# An antibody Fv against a bacterial pterin dehydratase

The target is a putative pterin-4-alpha-carbinolamine dehydratase from Halorhodospira halophila. The site combines strands rich in basic and aromatic side chains with the loops beside them.

Target sequence: MSLTDKTCVPCQGGVAPMDRQQAEQMLVQVPEWSLDTDARMIYRRFKFRNFIDALSFVNRVTEVAEAEDHHPDILLGYGYAEVRIQTHKIEGLHENDFILAAKVDALGA

Starting Fv: VH: QVQLQESGPGLVKPSETLSLTCTVSGFSVSRSNWHWVRQAPGKGLEWLGVIESSGNPYYNTPFTSRLTISVDTSKNQFSLKLSSVTAADTAVYYCAREGNTALLHWGQGTLVTVSS VL: EIVLTQSPDFQSVTPKEKVTITCRASQSIINFLHWYQQKPDQSPKLLIKHASLLESGIPSRFSGSGSGTDFTLTINSLEAEDAATYYCQQSISLLDTFGQGTKLEIK

Predicted structure:
Amino acid sequence: MSLTDKTCVPCQGGVAPMDRQQAEQMLVQVPEWSLDTDARMIYRRFKFRNFIDALSFVNRVTEVAEAEDHHPDILLGYGYAEVRIQTHKIEGLHENDFILAAKVDALGA
Amino acid sequence: QVQLQESGPGLVKPSETLSLTCTVSGFSVSRSNWHWVRQAPGKGLEWLGVIESSGNPYYNTPFTSRLTISVDTSKNQFSLKLSSVTAADTAVYYCAREGNTALLHWGQGTLVTVSS
Amino acid sequence: EIVLTQSPDFQSVTPKEKVTITCRASQSIINFLHWYQQKPDQSPKLLIKHASLLESGIPSRFSGSGSGTDFTLTINSLEAEDAATYYCQQSISLLDTFGQGTKLEIK
Repeated sequence: MSLTDKTCVPCQGGVAPMDRQQAEQMLVQVPEWSLDTDARMIYRRFKFRNFIDALSFVNRVTEVAEAEDHHPDILLGYGYAEVRIQTHKIEGLHENDFILAAKVDALGA
Repeated sequence: QVQLQESGPGLVKPSETLSLTCTVSGFSVSRSNWHWVRQAPGKGLEWLGVIESSGNPYYNTPFTSRLTISVDTSKNQFSLKLSSVTAADTAVYYCAREGNTALLHWGQGTLVTVSS
Repeated sequence: EIVLTQSPDFQSVTPKEKVTITCRASQSIINFLHWYQQKPDQSPKLLIKHASLLESGIPSRFSGSGSGTDFTLTINSLEAEDAATYYCQQSISLLDTFGQGTKLEIK
């Protein structure tokens, strides 16, 4: 079952975040994404011709995040957007983060 | 285990078109951005261009009139055509896969010599 | 065009020394900066992306730092196998550029 076939679920308190090895295994399914140094967040950078195209992409990401009830941090600048996904409640990574990443990737397909 | 392999003629005559193909295995060509980079003998790396997964190409400024990058999804390949070549186009040509804006996977490179 | 200028062009180094290579951008590239190693007759290899993120499988003696316009690649304790040419590359623009390269040679 691919990640895009899944739906984010509410993350229960007390769930342990993924360790680096678990996160690296999940990254195989979203190979364009990178772990941060501490393996607590995944992120991907997208490049665009101008600010308006970057904003349009951010709006599409917003629709996906609302549908999943799981929300990224987004850095928007002239000609780029960086989407950063983590599960704040557990201060780390959860399967939901990778589900959202896969659905963000599908926006560019 | 993503692998990229460049192929094409190693010798091209001046004023003709240099044509190379990069064959991709272990990854779908439609799902990444793909780059061409070259290196003249004894010189540094020179970025030529990219084709995005969307099909949109972007070319380094000196090459915009001579360079075409394209994708063949049925063969899982992407290609480079550089027209009107001169001896200055003699170089090793690399194809590369982009991963989060960096060039993560590289082909072995193929030397193309432009000579009469 | 964003120009990347590396320093030095060439450095003769002794094993176990700390080696520092710099890359300066003509305008801010934030941290859209990558480092590559190229050994003779080989393809370039990604060492570090986004200024400081070490790629999987790269020895921990390599590190990167910097943001904005000034970036540094450090080899903390040089090994003989590190003799190579090193390139920086920016990716903030749709049109990428490389630095001119820094060649490290073992004394």

The strands contribute target Y43 through K47 and Y80, and the loops include target P31 through T37, F48 and R49. Binder residues are marked HC for the heavy chain or LC for the light chain, and numbering runs sequentially along each chain. All structures and mutational effects here come from calculation, with none measured experimentally.

## The light chain over the strands

The first variant carries LC N31D in CDR-L1 and is predicted to bind better than the start. The asparagine hydrogen-bonds to target R45, whereas the aspartate forms a salt bridge with it. Since the two side chains are nearly the same size, the gain probably comes from placing a negative charge against the guanidinium group. This variant becomes the working design.

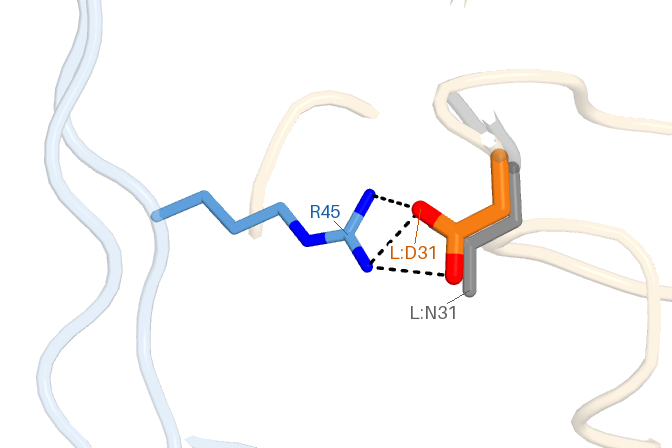
LC N31D beside target R45, with the old side chain in gray, the new one in orange and the target in blue. Only one of the repeated predictions is pictured each time, with dashes for its possible hydrogen bonds; the discussion ignores those that don't recur across predictions.

Combining LC F32I, K49Y, H50R and S91W gives a far poorer predicted binder. In the working design, LC F32 lies against target R45 and Y80, and LC H50 against target Y43 and R45. Hydrogen bonds join LC H50 to target Y43, LC K49 to target S34, and the LC S91 backbone to target K47. The variant cannot be placed reliably, so its contacts are unknown. Lost aromatic packing or added positive charge could be responsible, but no single mutation can be blamed, and all are dropped.

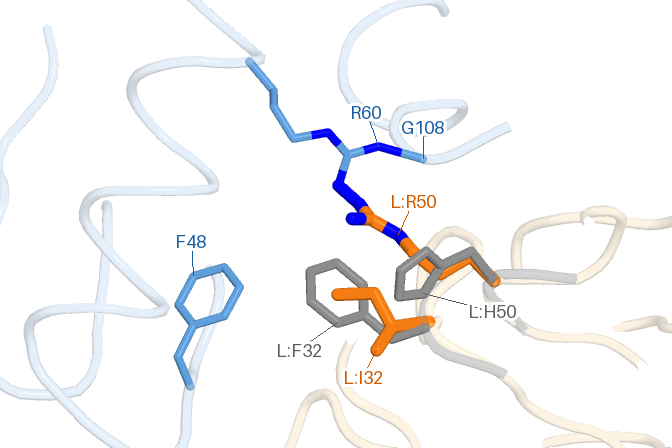
LC H50R and F32I, with the old binder superposed on the new pose and target F48, R60 and G108 drawn.

LC I30D ranks about level with the working design. The isoleucine's packing against target Y80 gives way to a hydrogen bond from the aspartate, while LC L94 loses its packing on target K47. A tyrosine can accept either nonpolar or polar partners, and the exchange seems to even out. The isoleucine stays.

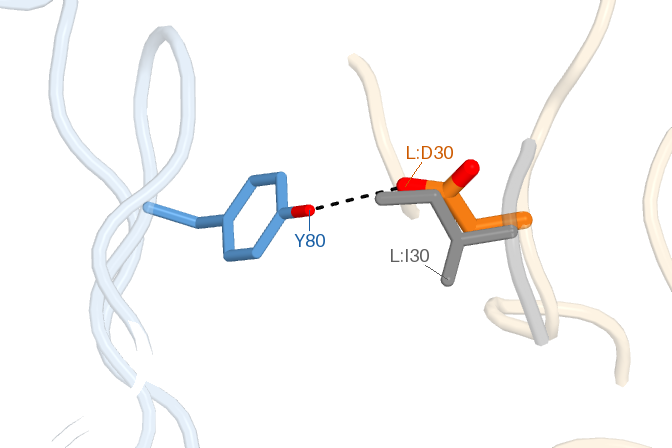
LC I30D next to target Y80.

In CDR-L3, LC L94E is disfavored by the calculation. The leucine rests against target K47, F48 and R49, but the glutamate only grazes the two basic residues. The salt bridge from LC D96 to target K47 also disappears, as do the contacts of HC F27 with target P31 and HC S32 with target E32. Nearby positive charge apparently does not compensate for lost packing when the acid forms no salt bridge, and the leucine is retained.

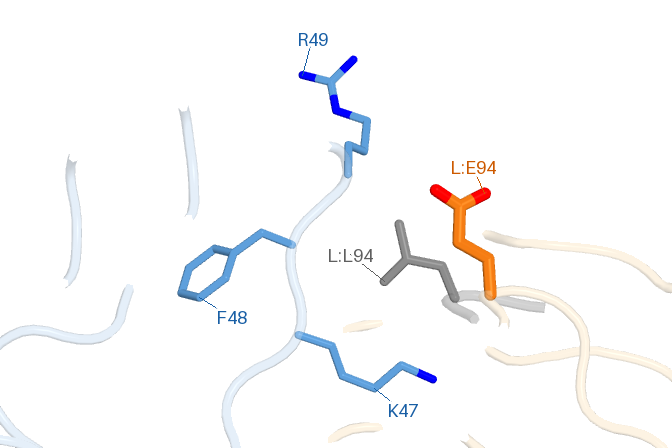
LC L94E with target K47, F48 and R49.

With LC F32Y, predicted binding is essentially unchanged. Either ring lies against target R45 and Y80, and the added hydroxyl finds no evident partner. Elsewhere, the hydrogen bond from HC S32 to target E32 is lost. The mutation is not carried forward.

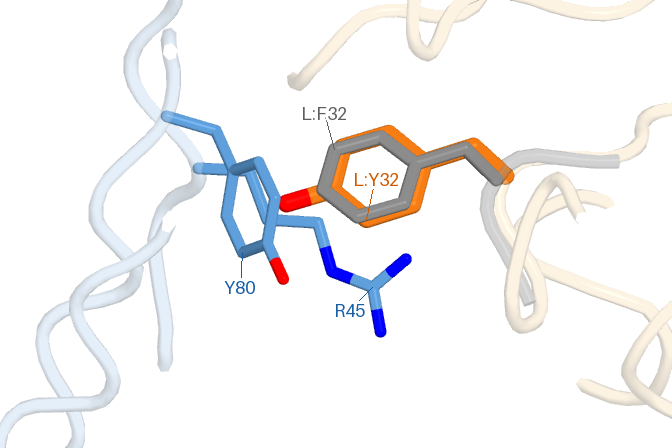
LC F32Y against target R45 and Y80.

## CDR-H1 and the light-chain loops

A variant joining HC S32K to LC F32D, H50Y and S93Q ranks far lower. These mutations alter the residues that hydrogen-bond to target E32 (HC S32), Y43 (LC H50) and K47 (the LC S93 backbone), and they remove the ring that covers target R45 and Y80. No trustworthy pose emerges to show what replaces those contacts. Losing the LC F32 ring is a plausible cause, though it cannot be separated from the other changes. The working design stands.

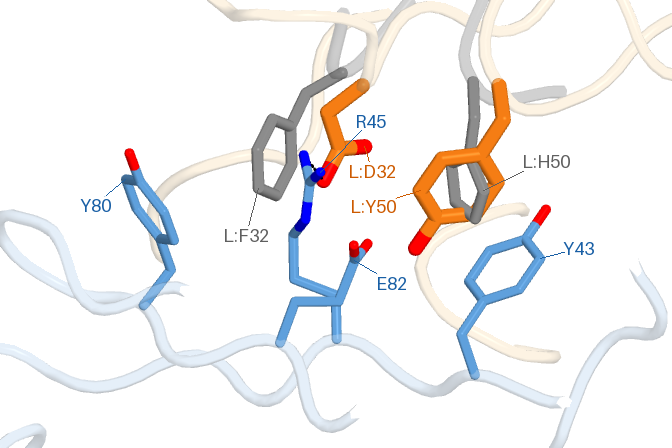
LC H50Y and F32D, shown with target Y43, R45, Y80 and E82.

HC R31S makes no appreciable difference to the ranking. The arginine only brushes target Q29, P31 and E32, and the serine just reaches target E32, so there seems to be little at stake. The neighboring HC S32 again loses its hydrogen bond without evident cost. The arginine remains.

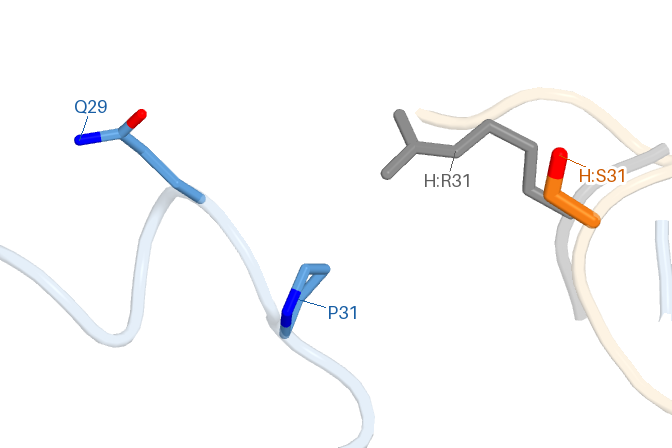
HC R31S near target Q29 and P31.

The calculation slightly favors LC I30V. Valine is one carbon smaller than isoleucine and keeps only a glancing contact with target Y80, where the isoleucine packs. The contacts do not explain this small gain, but the valine joins LC D31 in the working design.

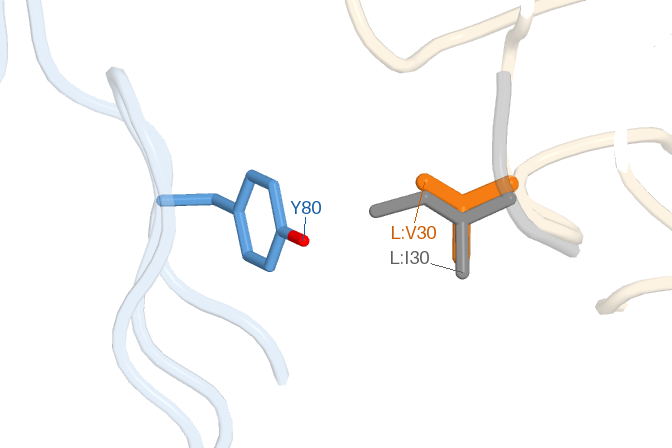
LC I30V beside target Y80.

## CDR-H3 and the surrounding loops

HC N100H is predicted to bind far worse. The asparagine ties loop to strand, hydrogen-bonding to target S34 and the backbone of target Y43 and R45 while resting on target R44. Histidine keeps a bond to target S34 but otherwise shifts to the loop, lying against target E32, W33 and S34 and bonding to the E32 backbone. Among other changes, HC T101 loses its packing on target K47, LC F32 its packing on target R45, and LC K49 its bond to target S34. The ring probably cannot reproduce the small amide's fit against the strand, and the asparagine is kept.

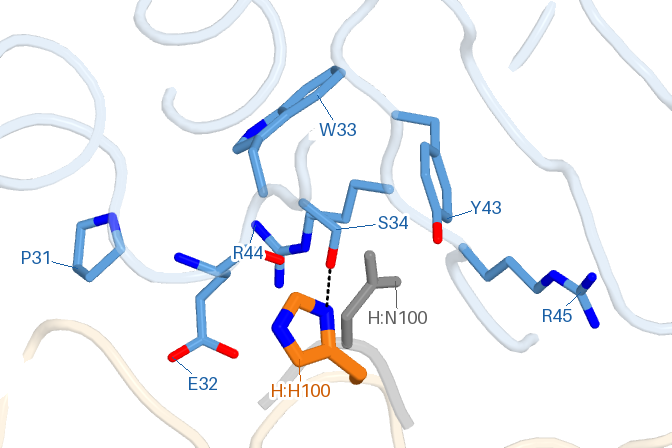
HC N100H among target P31 through S34 and Y43 through R45.

Together, HC G55R, G99Q and T101I with LC F32W make a better predicted binder. Where HC G99 hardly reaches target E32, the glutamine hydrogen-bonds to the backbone of target P31, E32 and W33 and to target S34. LC W32 spans target R45, K47 and Y80, adding the lysine to what the phenylalanine covers. HC I101 lies against target R45 and K47 as the threonine does, and HC position 55 has no persistent contact before or after.

Elsewhere, HC Y58 gains a hydrogen bond to target R49, and LC L94 comes off target F48. The glutamine's bonds and the broader ring are both plausible contributors, although this variant cannot apportion the gain. All four mutations enter the working design.

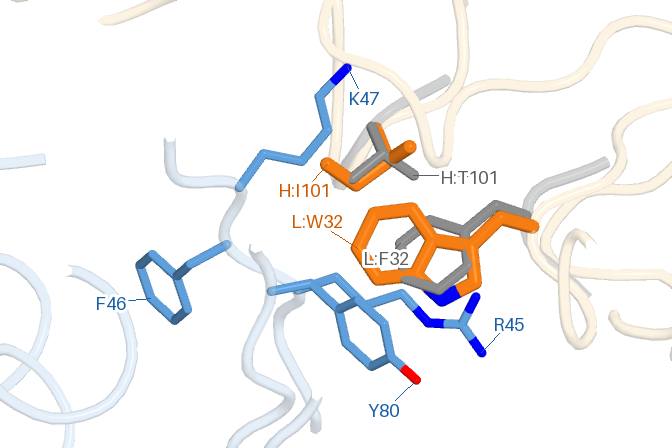
LC F32W and HC T101I with target R45, F46, K47 and Y80.

The combination of HC R97N and Q99V with LC V30M and L94E ranks lower. HC N97 gives up the arginine's salt bridge to target E32. HC V99, whose side chain cannot hydrogen-bond, merely skims target P31 and E32, and HC F27 and S32 also lose hold of that loop. LC M30 packs against target Y80 more fully than the valine, while LC E94 trades packing on target R49 for marginal contacts. A looser grip on the loop may explain the result, but LC L94E is also disfavored on its own in the earlier background. None of these is kept.

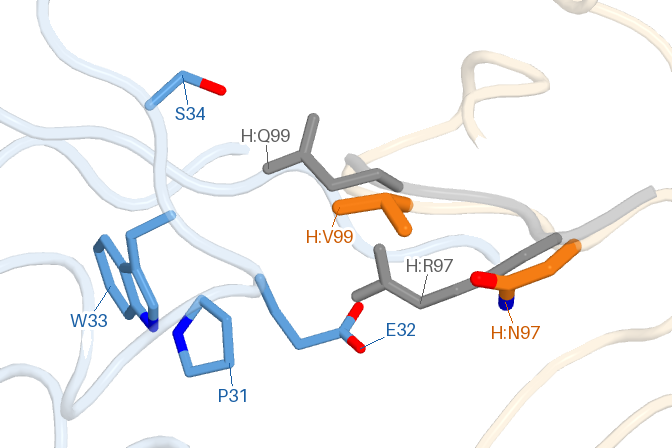
HC Q99V and R97N beside target P31, E32, W33 and S34.

HC N100Y is strongly disfavored by the calculation. The complex has no dependable pose, so nothing can be said about new contacts. Like histidine, tyrosine puts a ring where the compact amide bonds to target S34 and the strand backbone, which suggests tight limits on size and hydrogen-bond geometry. The asparagine stays.

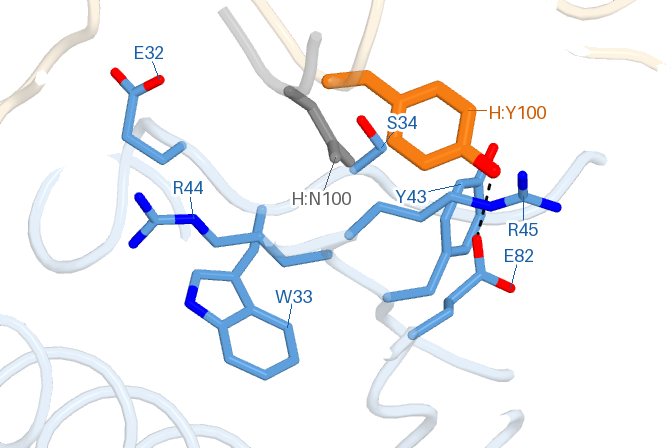
HC N100Y with target E32 through S34, Y43 through R45, and E82.

## CDR-H2 and CDR-L1 at the basic side chains

HC Y58D leaves predicted binding about where it is. The tyrosine both packs against target R49 and hydrogen-bonds to it, and the aspartate substitutes a salt bridge. The HC N56 backbone gains a bond to the same arginine, but HC R55 now brings a positive charge close to it, and HC S32 loses its bond to target E32. These gains and losses may cancel. The working design keeps the tyrosine.

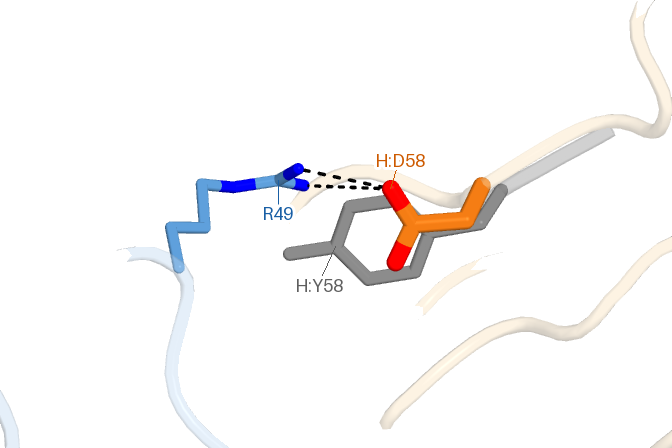
HC Y58D next to target R49.

The reversion LC W32F is predicted to bind worse. Phenylalanine still contacts target R45, K47 and Y80 here, but the hydrogen bonds from HC Y58 to target R49 and LC H50 to target Y43 are lost. LC L53 also leaves target D36, while HC N100 gains packing on target Y43. This variant isolates the tryptophan as a contributor in this background. Since tyrosine is no better than phenylalanine in the earlier comparison, the advantage may lie in the indole's wider face and how it seats the Fv. The tryptophan is retained.

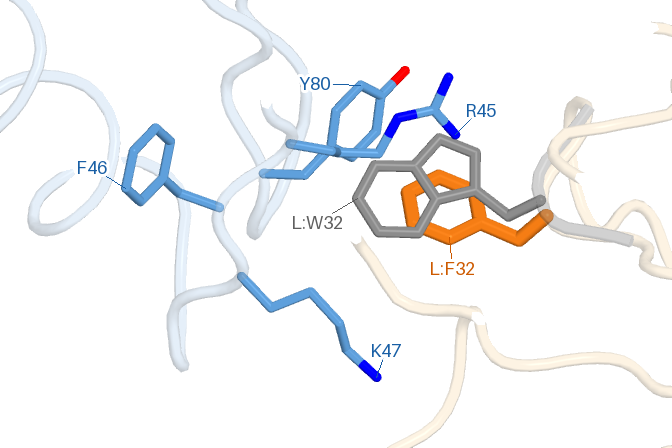
LC W32F against target R45, F46, K47 and Y80.

## The whole interface

The best design overall carries HC G55R, G99Q and T101I with LC I30V, N31D and F32W. It ranks far higher than the start, and its interface is predicted with confidence.

Final Fv: VH: QVQLQESGPGLVKPSETLSLTCTVSGFSVSRSNWHWVRQAPGKGLEWLGVIESSRNPYYNTPFTSRLTISVDTSKNQFSLKLSSVTAADTAVYYCAREQNIALLHWGQGTLVTVSS VL: EIVLTQSPDFQSVTPKEKVTITCRASQSIVDWLHWYQQKPDQSPKLLIKHASLLESGIPSRFSGSGSGTDFTLTINSLEAEDAATYYCQQSISLLDTFGQGTKLEIK

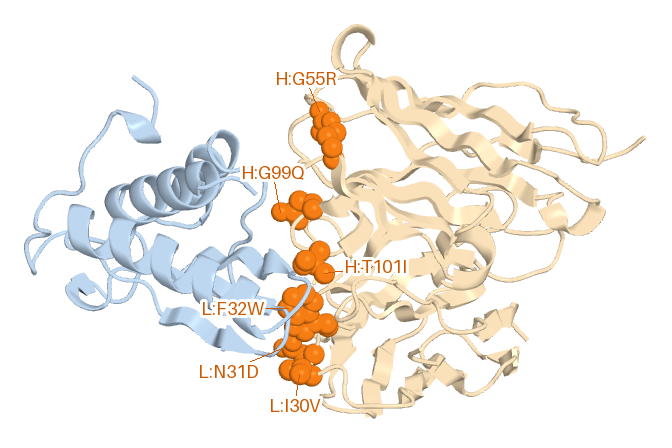
The final complex, with the target in pale blue, the binder in pale orange and side chains that differ from the start as orange spheres.

On the strands, the predictions favor a broad aromatic at LC 32, preferably tryptophan, across target R45, K47 and Y80, and an aspartate at LC 31 paired with target R45. They strongly favor asparagine over histidine or tyrosine at HC 100, where it reaches the strand backbone. LC H50 on target Y43 and LC D96 on target K47 also sit on this face, though neither is varied alone.

At the target's P31 to S34 loop, the favored design offers a hydrogen-bonding glutamine at HC 99 and an arginine at HC 97 for target E32, with support only from combined mutations. HC 31, HC 58 and LC 30 tolerate the single substitutions tried, with a slight preference for valine at LC 30. The predictions argue against rings at HC 100, glutamate in place of the packing leucine at LC 94, and multiple changes that replace both the LC 32 aromatic and LC H50.